Minibinder interface with 2-dehydro-3-deoxyphosphogluconate aldolase

The binder covers a surface of 2-dehydro-3-deoxyphosphogluconate aldolase formed by the C-terminal helix, nearby loops, the N-terminus and the end of an early helix. Alanine and leucine side chains give this surface a nonpolar stretch, with charged and polar groups around it. The binder is a helical minibinder of 76 residues that meets the target through its first two helices.

Target sequence: MIMASRIVAILRGITPPECVEHIACLRDHGITAIEITTNSPDWETSLRRVRSIFGDNVQLGAGTVLTPSQVDTCAQAGAEFILTPNLDLRVVKAAKQRGLRICAGVFTASEIFTACEHGVDVLKVFPAAALPLDFPQLIKGPLSTPAIFSAVGGVNSENATAYLRHYDSVGIGSALYRPGQRVAVTAKHCALLLNGGE

Starting binder sequence: SLEEEEDRGLFEALAPLRRLIQKYPDDPEVRALKKQYNAVVRSDLEDDSPEAYERHKRSIAEIRARAAELEARLAQ

Predicted complex (target, then binder):
Amino acid sequence: MIMASRIVAILRGITPPECVEHIACLRDHGITAIEITTNSPDWETSLRRVRSIFGDNVQLGAGTVLTPSQVDTCAQAGAEFILTPNLDLRVVKAAKQRGLRICAGVFTASEIFTACEHGVDVLKVFPAAALPLDFPQLIKGPLSTPAIFSAVGGVNSENATAYLRHYDSVGIGSALYRPGQRVAVTAKHCALLLNGGE
Amino acid sequence: SLEEEEDRGLFEALAPLRRLIQKYPDDPEVRALKKQYNAVVRSDLEDDSPEAYERHKRSIAEIRARAAELEARLAQ
Repeated sequence: MIMASRIVAILRGITPPECVEHIACLRDHGITAIEITTNSPDWETSLRRVRSIFGDNVQLGAGTVLTPSQVDTCAQAGAEFILTPNLDLRVVKAAKQRGLRICAGVFTASEIFTACEHGVDVLKVFPAAALPLDFPQLIKGPLSTPAIFSAVGGVNSENATAYLRHYDSVGIGSALYRPGQRVAVTAKHCALLLNGGE
Repeated sequence: SLEEEEDRGLFEALAPLRRLIQKYPDDPEVRALKKQYNAVVRSDLEDDSPEAYERHKRSIAEIRARAAELEARLAQ
């Protein structure tokens, strides 16, 4: 059994008319950390709708944030955290200046050390599938402060439990939601993920 | 819609089983029902033909009934 609080649902490609039903489905399964990507259609509208309708019942983040201007937009739309695919210190600085949690994409020891030096809140290891499952254990020894690791990229219902033995959280995209997917399909994916493998 | 009604049906079967998994995770019958349910859901995601759908509906209904019966027995 996987704890739903350790899952971030990545809703790449979701539209404003679709987002309420899918997020209600995720919340009903206990998955309340929600990421809407900036490459989704009308993503600002989706953020505002989710913030308005769900309030504090979900933790709302924006993903694929690539510029400081997008950070400003996310803050105004009510996002609580920012997720990036890369480590861009201008984006990290903008998020921190606005009081947003920053989950920055990393893949190497140098990026992890740089991210920690600049106060990144969560190390989003991406794509995690390209690294050993125990990568956080291999890298965290020389870090001067406790680090929070999230595995993103290639995580699904069959391997999520394995990642969670070594990572604090997982980000799950296409294994939960694909563009145009009906809510009934989202519910089936939630069930598989939360029941765990086997 | 019909798909929404089907989703509700699957969710109802999951609810009793999810309670069992939470309360009795090591019970052999609970584990067997979990495995059966997951297998049906995976099959449904891979094959949405009308024949497979009818098979899956029957399997879910059976799992739901067995989960409810098991929940009553384990609660005693």

Every structure here is predicted, and every binding outcome is inferred from those predictions rather than measured.

In the starting model, helix 1 of the binder sets L10 against target K188, F11 against target H29 and I21 against target M1. On helix 2, binder K34 and N38 hydrogen bond to target N195, while binder V41 and L45 together cover target K188, H189 and L192. Salt bridges join binder R42 to target E158 and binder D44 to target K188.

A script chooses the replacements, all of which are in the binder. Each candidate is built on and compared with the baseline, meaning the best design so far, which at first is the starting design.

Candidate 1. Swap in F11M/L14I and the design ends up a much weaker binder in the prediction. In the baseline, binder F11 rests on target H29 and binder L14 only grazes target N195. The variant cannot be placed reliably on the target, so its contacts are unknown. Losing an aromatic ring beside the histidine may hurt, as may putting a β-branched isoleucine in a helix, but the effects cannot be separated. Neither replacement is kept.

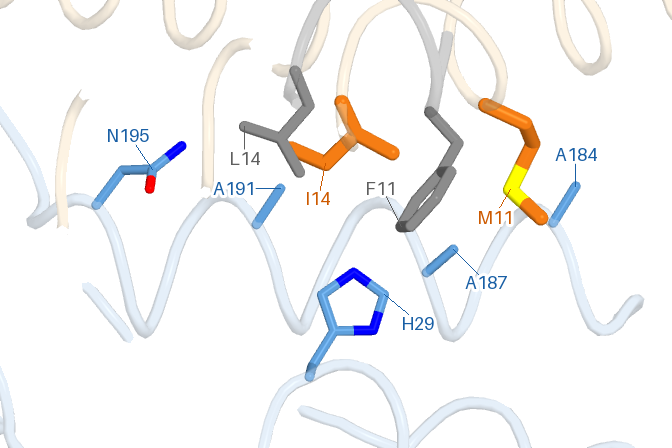
Close-up of F11M/L14I near target H29, A191 and N195, with old side chains in gray, new ones in orange and target residues in blue. The close-ups each come from a single predicted structure, whose polar contacts are dashed; the text counts only contacts that most of the models share.

Candidate 2. Assessed for binding to the target, the E3D/Q22R/N38D variant is predicted to bind far less strongly than the baseline. Binder E3 and Q22 only skim the target, whereas binder N38 lies on target L192 and hydrogen bonds to target N195. No dependable arrangement emerges for the variant. Aspartate at 38 would remove the amide's hydrogen bond donor and put a charge beside a leucine, making it a plausible but unproven cause. The baseline stands.

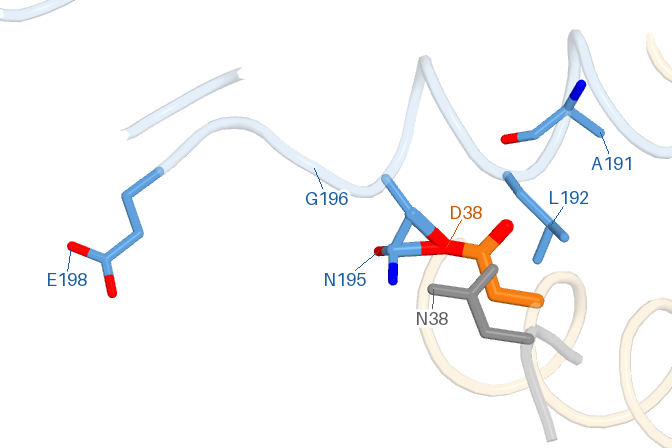
Close-up of N38D with target A191, L192, N195 and E198.

Candidate 3. Were the binder to take on L10D/N38Y, the expected result would be a large loss of binding. Binder L10 leans on target K188 in the baseline, probably using the hydrocarbon part of the lysine. Aspartate offers little such surface and is a poorer helix former, while tyrosine may be too bulky for the place of binder N38 beside target L192 and N195. Either could be responsible, and the modelled complex is too uncertain to decide. Both are dropped.

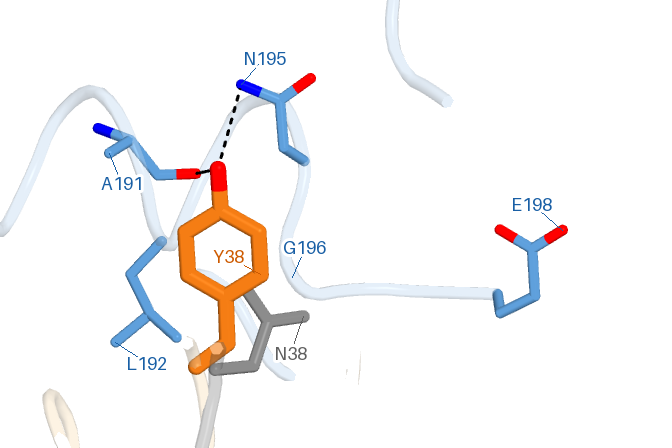
Close-up of N38Y with target L192, N195, G196 and E198.

Candidate 4. Under L45R, the predicted affinity moves sharply downward. Binder L45 sits against target K188 and H189, and with arginine there the binder has no well-defined position. The likely explanation is that a compact nonpolar contact gives way to a long, positively charged side chain next to a lysine. Leucine stays.

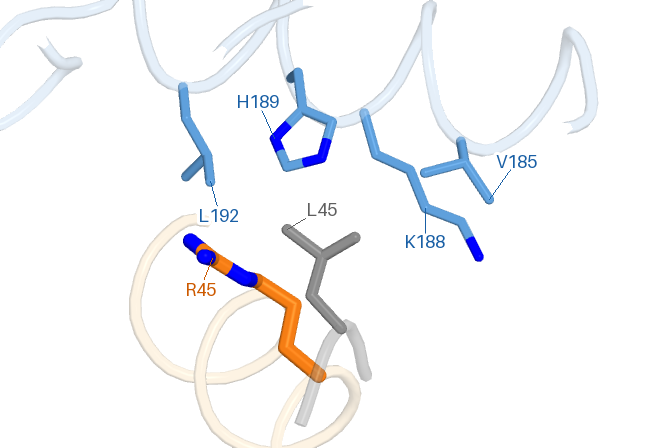
Close-up of L45R, laid onto the earlier design's pose, with target V185, K188, H189 and L192.

Candidate 5. The complex between the target and the L14V variant is modelled as far less tight than the baseline complex. Binder L14 has only a glancing contact with target N195, and the variant gives no trustworthy structure, so contacts do not explain a loss this large. Valine is shorter and less suited to a helix, which might loosen this part of the binder. The replacement is discarded.

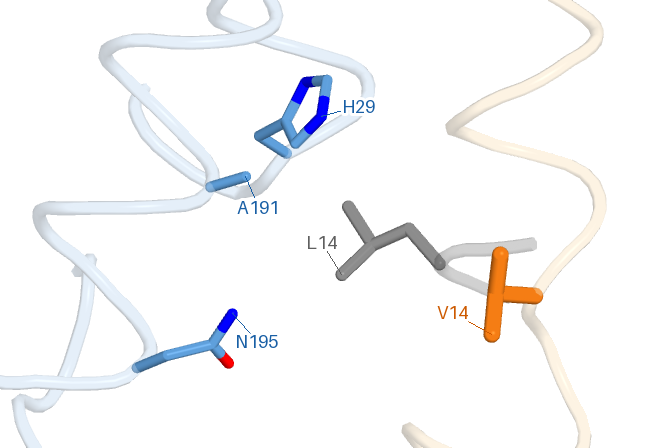
Close-up of L14V with target H29, A191 and N195.

Candidate 6. Swap in L14F and the design ends up a stronger binder in the prediction. Where leucine hardly reaches target N195, phenylalanine settles against target H29, A191 and L194. A salt bridge also appears between binder D7 and target R182. The larger ring seems to fill a space between two target helices, which would fit the poor showing of the candidates carrying valine or isoleucine here. L14F enters the baseline.

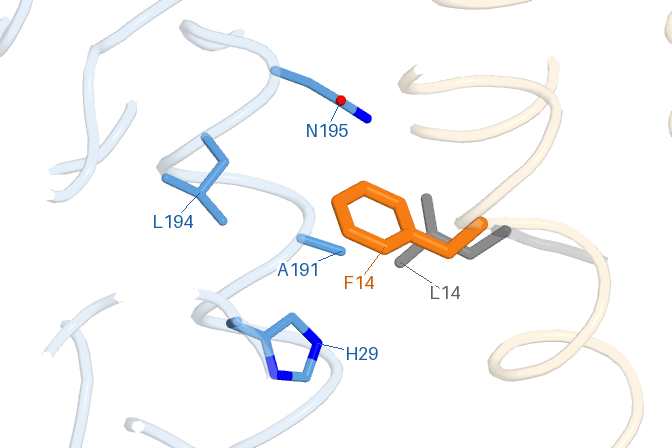
Close-up of L14F with target H29, A191, L194 and N195.

Candidate 7. When binding is computed for E3A/L45A, the variant binds far less strongly than the baseline. In the current model, binder E3 forms a salt bridge with target R182, and binder L45 covers target V185, K188 and H189. Alanine can supply neither the charge nor the reach, and the variant finds no convincing fit. The result for L45R points toward the lost leucine, although this pair does not isolate it. The baseline is unchanged.

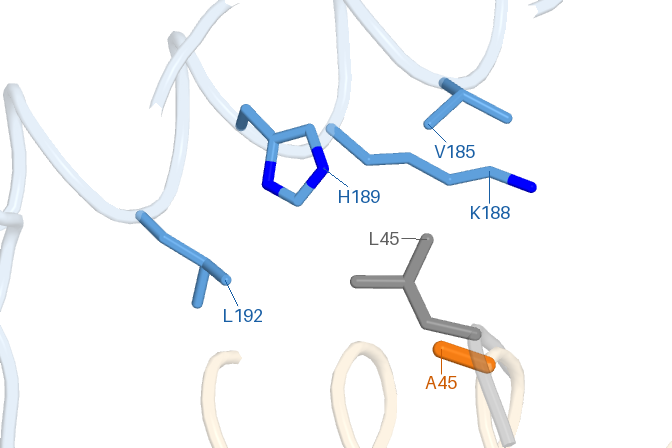
Close-up of L45A, laid onto the earlier design's pose, with target V185, K188, H189 and L192.

Candidate 8. Were the binder to take on L45E, the predicted result would be a severe loss of binding. Glutamate might seem a natural partner for target K188, but no reliable complex forms in the model to show such a pairing. Since both charges fare badly at binder position 45, what probably matters is leucine's nonpolar fit against target V185, K188 and H189. Leucine is retained.

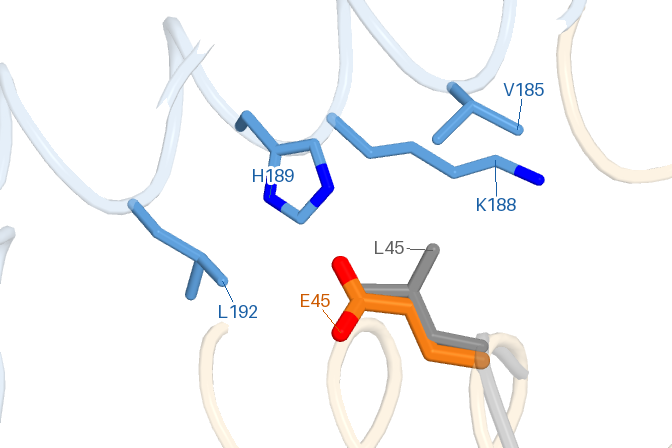
Close-up of L45E, laid onto the earlier design's pose, with target V185, K188, H189 and L192.

Candidate 9. Under E3M/F11T, the computed affinity moves upward. Binder M3 keeps the glutamate's packing against target R182 but gives up its salt bridge. Binder F11, which touches target H29 in the starting design, has no persistent target contact in this baseline, and neither does T11. The contacts do not explain the gain, though they suggest that both the salt bridge and the ring are dispensable. The two replacements are carried forward.

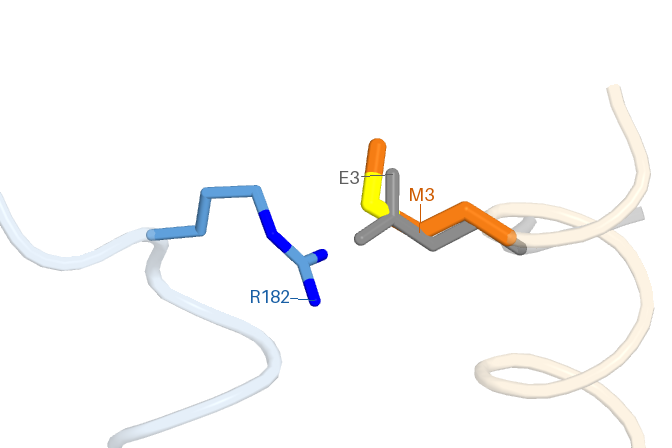
Close-up of E3M with target R182.

Candidate 10. The complex between the target and the R18Y/K35N/V41Y variant is predicted to hold together far less tightly than the baseline complex. Beforehand, binder R18 hydrogen bonds to the backbone of target H29, binder K35 brushes target E198, and binder V41 nestles against target K188 and L192. The variant's placement is uncertain. Tyrosine could overcrowd the valine's site, or the loss of the arginine could matter, or both. None of the three is kept.

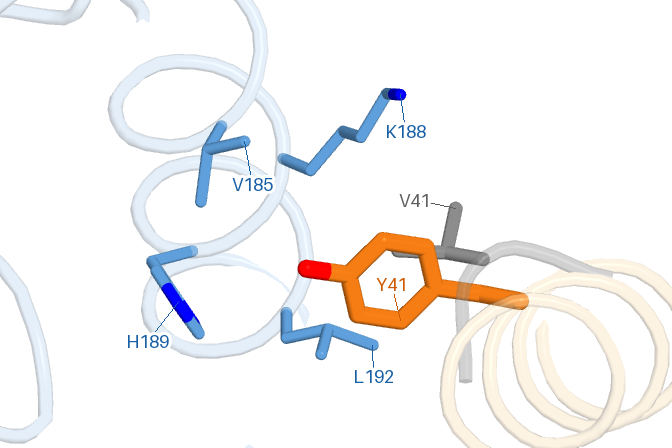
Close-up of V41Y, laid onto the earlier design's pose, with target V185, K188, H189 and L192.

Candidate 11. Swap in Y37W/N38K and the binder is expected to end up much weaker. Binder Y37 lies just within reach of target A191 and N195, while binder N38 touches target L192 and E198 and hydrogen bonds to target N195. The model offers no firm view of the new contacts. Lysine is unlikely to reproduce the short amide's geometry, and tryptophan may need more room than there is. The baseline stays as it is.

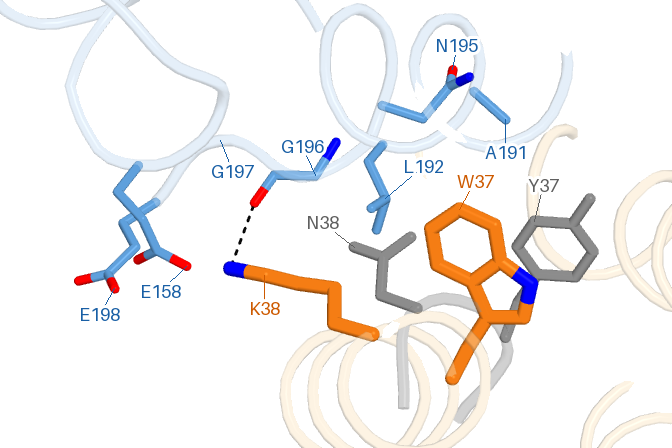
Close-up of Y37W/N38K with target A191, L192, N195 and E198.

Candidate 12. Assessed against the target, the D7F variant is predicted to bind much less strongly than the baseline. Binder D7 forms salt bridges with target R182 and K188 and rests on target A184. Phenylalanine cannot pair with either charge, and the variant has no settled binding position. This basic patch appears to need a carboxylate more than extra nonpolar surface, so aspartate remains.

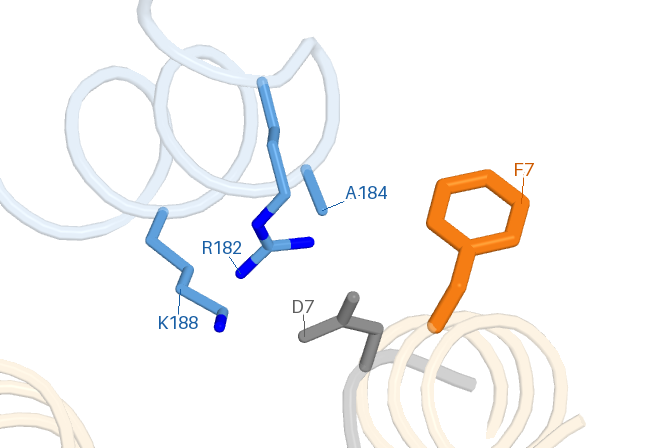
Close-up of D7F, laid onto the earlier design's pose, with target R182, A184 and K188.

Candidate 13. Were the binder to take on A15F, the modelled result would be an improvement in binding. Binder A15 makes no lasting contact, whereas the phenylalanine reaches target D28 and H29. The model also gains packing of binder F14 and R18 against target L194, and of binder Y37 against target A191, while binder R18 loses its hydrogen bond to the backbone of target H29. The added contact surface presumably outweighs that loss. A15F joins the baseline.

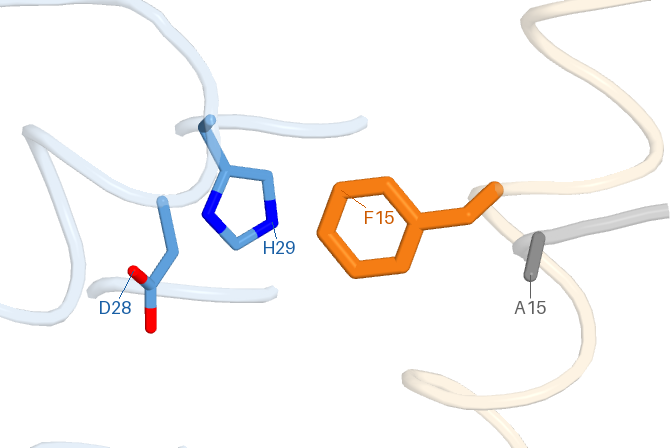
Close-up of A15F with target D28 and H29.

Candidate 14. Under Q22L/D44S/E54R, the predicted affinity rises. Binder position 22 touches target M1 before and after, and leucine may be the better match for that nonpolar side chain. Binder S44 hydrogen bonds to target K188 in place of the aspartate's salt bridge and packing. Binder position 54, on helix 3, has no consistent target contact with either side chain. No single replacement can be credited, and all three are carried forward.

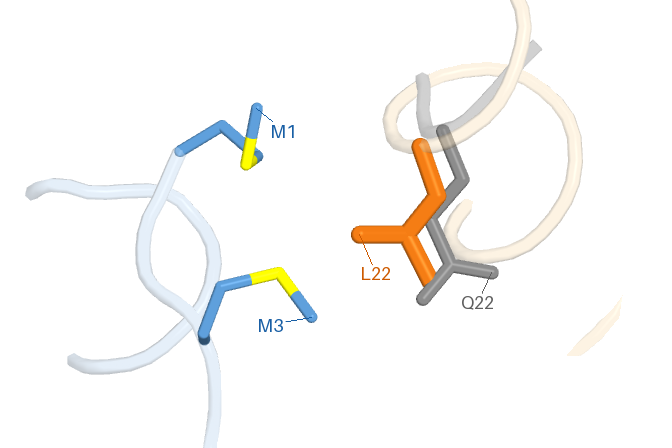
Close-up of Q22L with target M1 and M3.

Candidate 15. The complex between the target and the R18W/K35R variant is computed to be less tight than the baseline complex. Binder R18 now hydrogen bonds to the backbone of target I2 and L194. Tryptophan lies against target M1, H29 and L194 without making those bonds, and binder Y37 loses its contact with target A191. Binder position 35 touches target E198 with either side chain, so R18W is the likelier cause, though it is not tested alone. Neither is adopted.

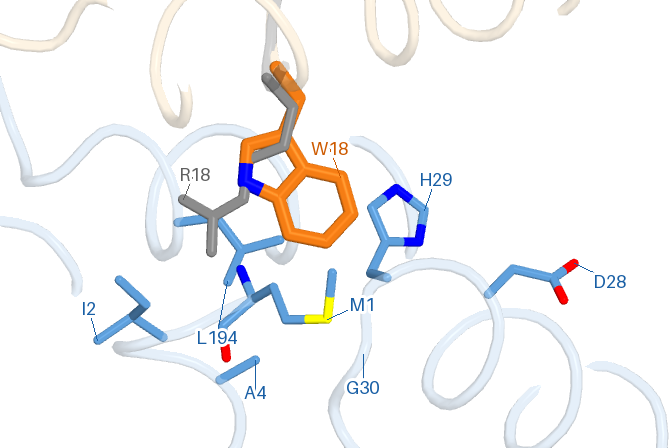
Close-up of R18W with target M1, I2, H29 and L194.

Candidate 16. Swap in R18K and the design ends up a weaker binder in the model. Lysine keeps the positive charge and touches target M1, but it lacks the arginine's hydrogen bonds to the backbone of target I2 and L194 and its packing against the latter. This suggests that the site depends on the reach and multiple donors of the guanidinium group, beyond charge alone. Arginine stays.

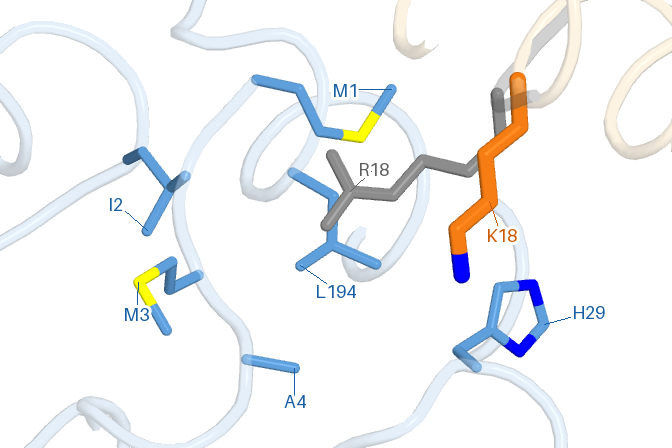
Close-up of R18K with target M1, I2, H29 and L194.

Candidate 17. When binding is computed for N38M, the variant binds less strongly than the baseline. Methionine still lies against target L192 and N195, but the hydrogen bond to N195 is gone. Binder R42 also loses its salt bridge with target E158 and its hydrogen bond to the backbone of target G197. New hydrogen bonds, from binder R18 to target N195 and from binder K34 to the backbone of target G197, apparently do not compensate, even with binder I21 now touching target N195. The amide may help position helix 2, and it is retained.

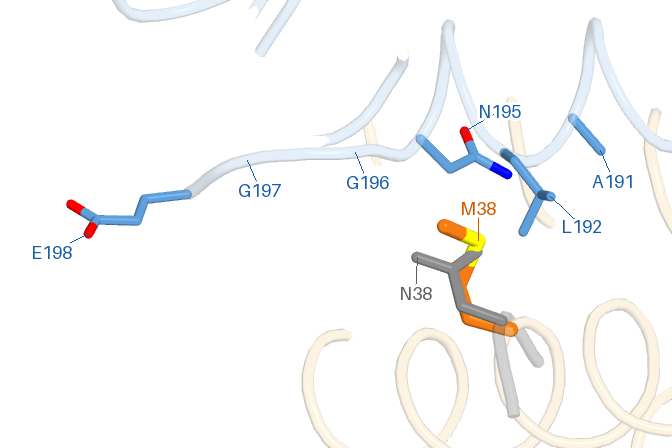
Close-up of N38M with target L192, N195, G197 and E198.

The best design overall is candidate 14, which carries E3M/F11T/L14F/A15F/Q22L/D44S/E54R. It is predicted to bind far better than the starting design, and its interface is modelled with confidence.

Final binder sequence: SLMEEEDRGLTEAFFPLRRLILKYPDDPEVRALKKQYNAVVRSSLEDDSPEAYRRHKRSIAEIRARAAELEARLAQ

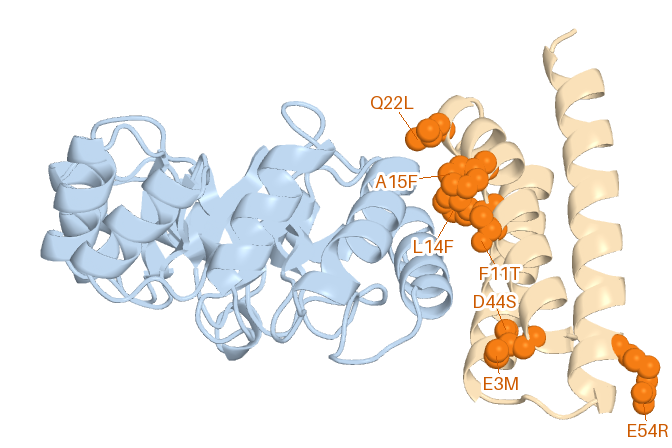
The whole final complex, with the target in pale blue, the binder in pale orange and the side chains that differ from the start as orange spheres.

On binder helix 1, the predictions favor aromatic rings at positions 14 and 15, with F14 against target H29, A191 and L194 and F15 against target D28 and H29. Each is supported by a replacement made alone. They also favor aspartate at binder position 7, paired with target R182 and K188, and arginine at 18, bonded to the target backbone. Nonpolar side chains at binder positions 21 and 22 cover target M1, and binder M3 rests on target R182, although the evidence for positions 3 and 22 comes only from combined replacements.

On binder helix 2, the predictions favor compact aliphatic side chains, V41 and L45, over target K188, H189 and L192, and asparagine at 38 to hydrogen bond with target N195. Serine at binder position 44 is an acceptable partner for target K188. Binder K34 and R42 add polar contacts, but neither is varied, so their importance is untested.

The predictions disfavor either charge at binder position 45, valine at 14, a ring in place of the acid at 7, lysine at 18 and methionine at 38. With less certainty, they also argue against alanine at 45, bulky aromatics at 18 or 41, and the other replacements tried at 38. Added nonpolar bulk is favored where it reaches uncovered target surface, and generally disfavored where it displaces a well-placed polar group within the interface.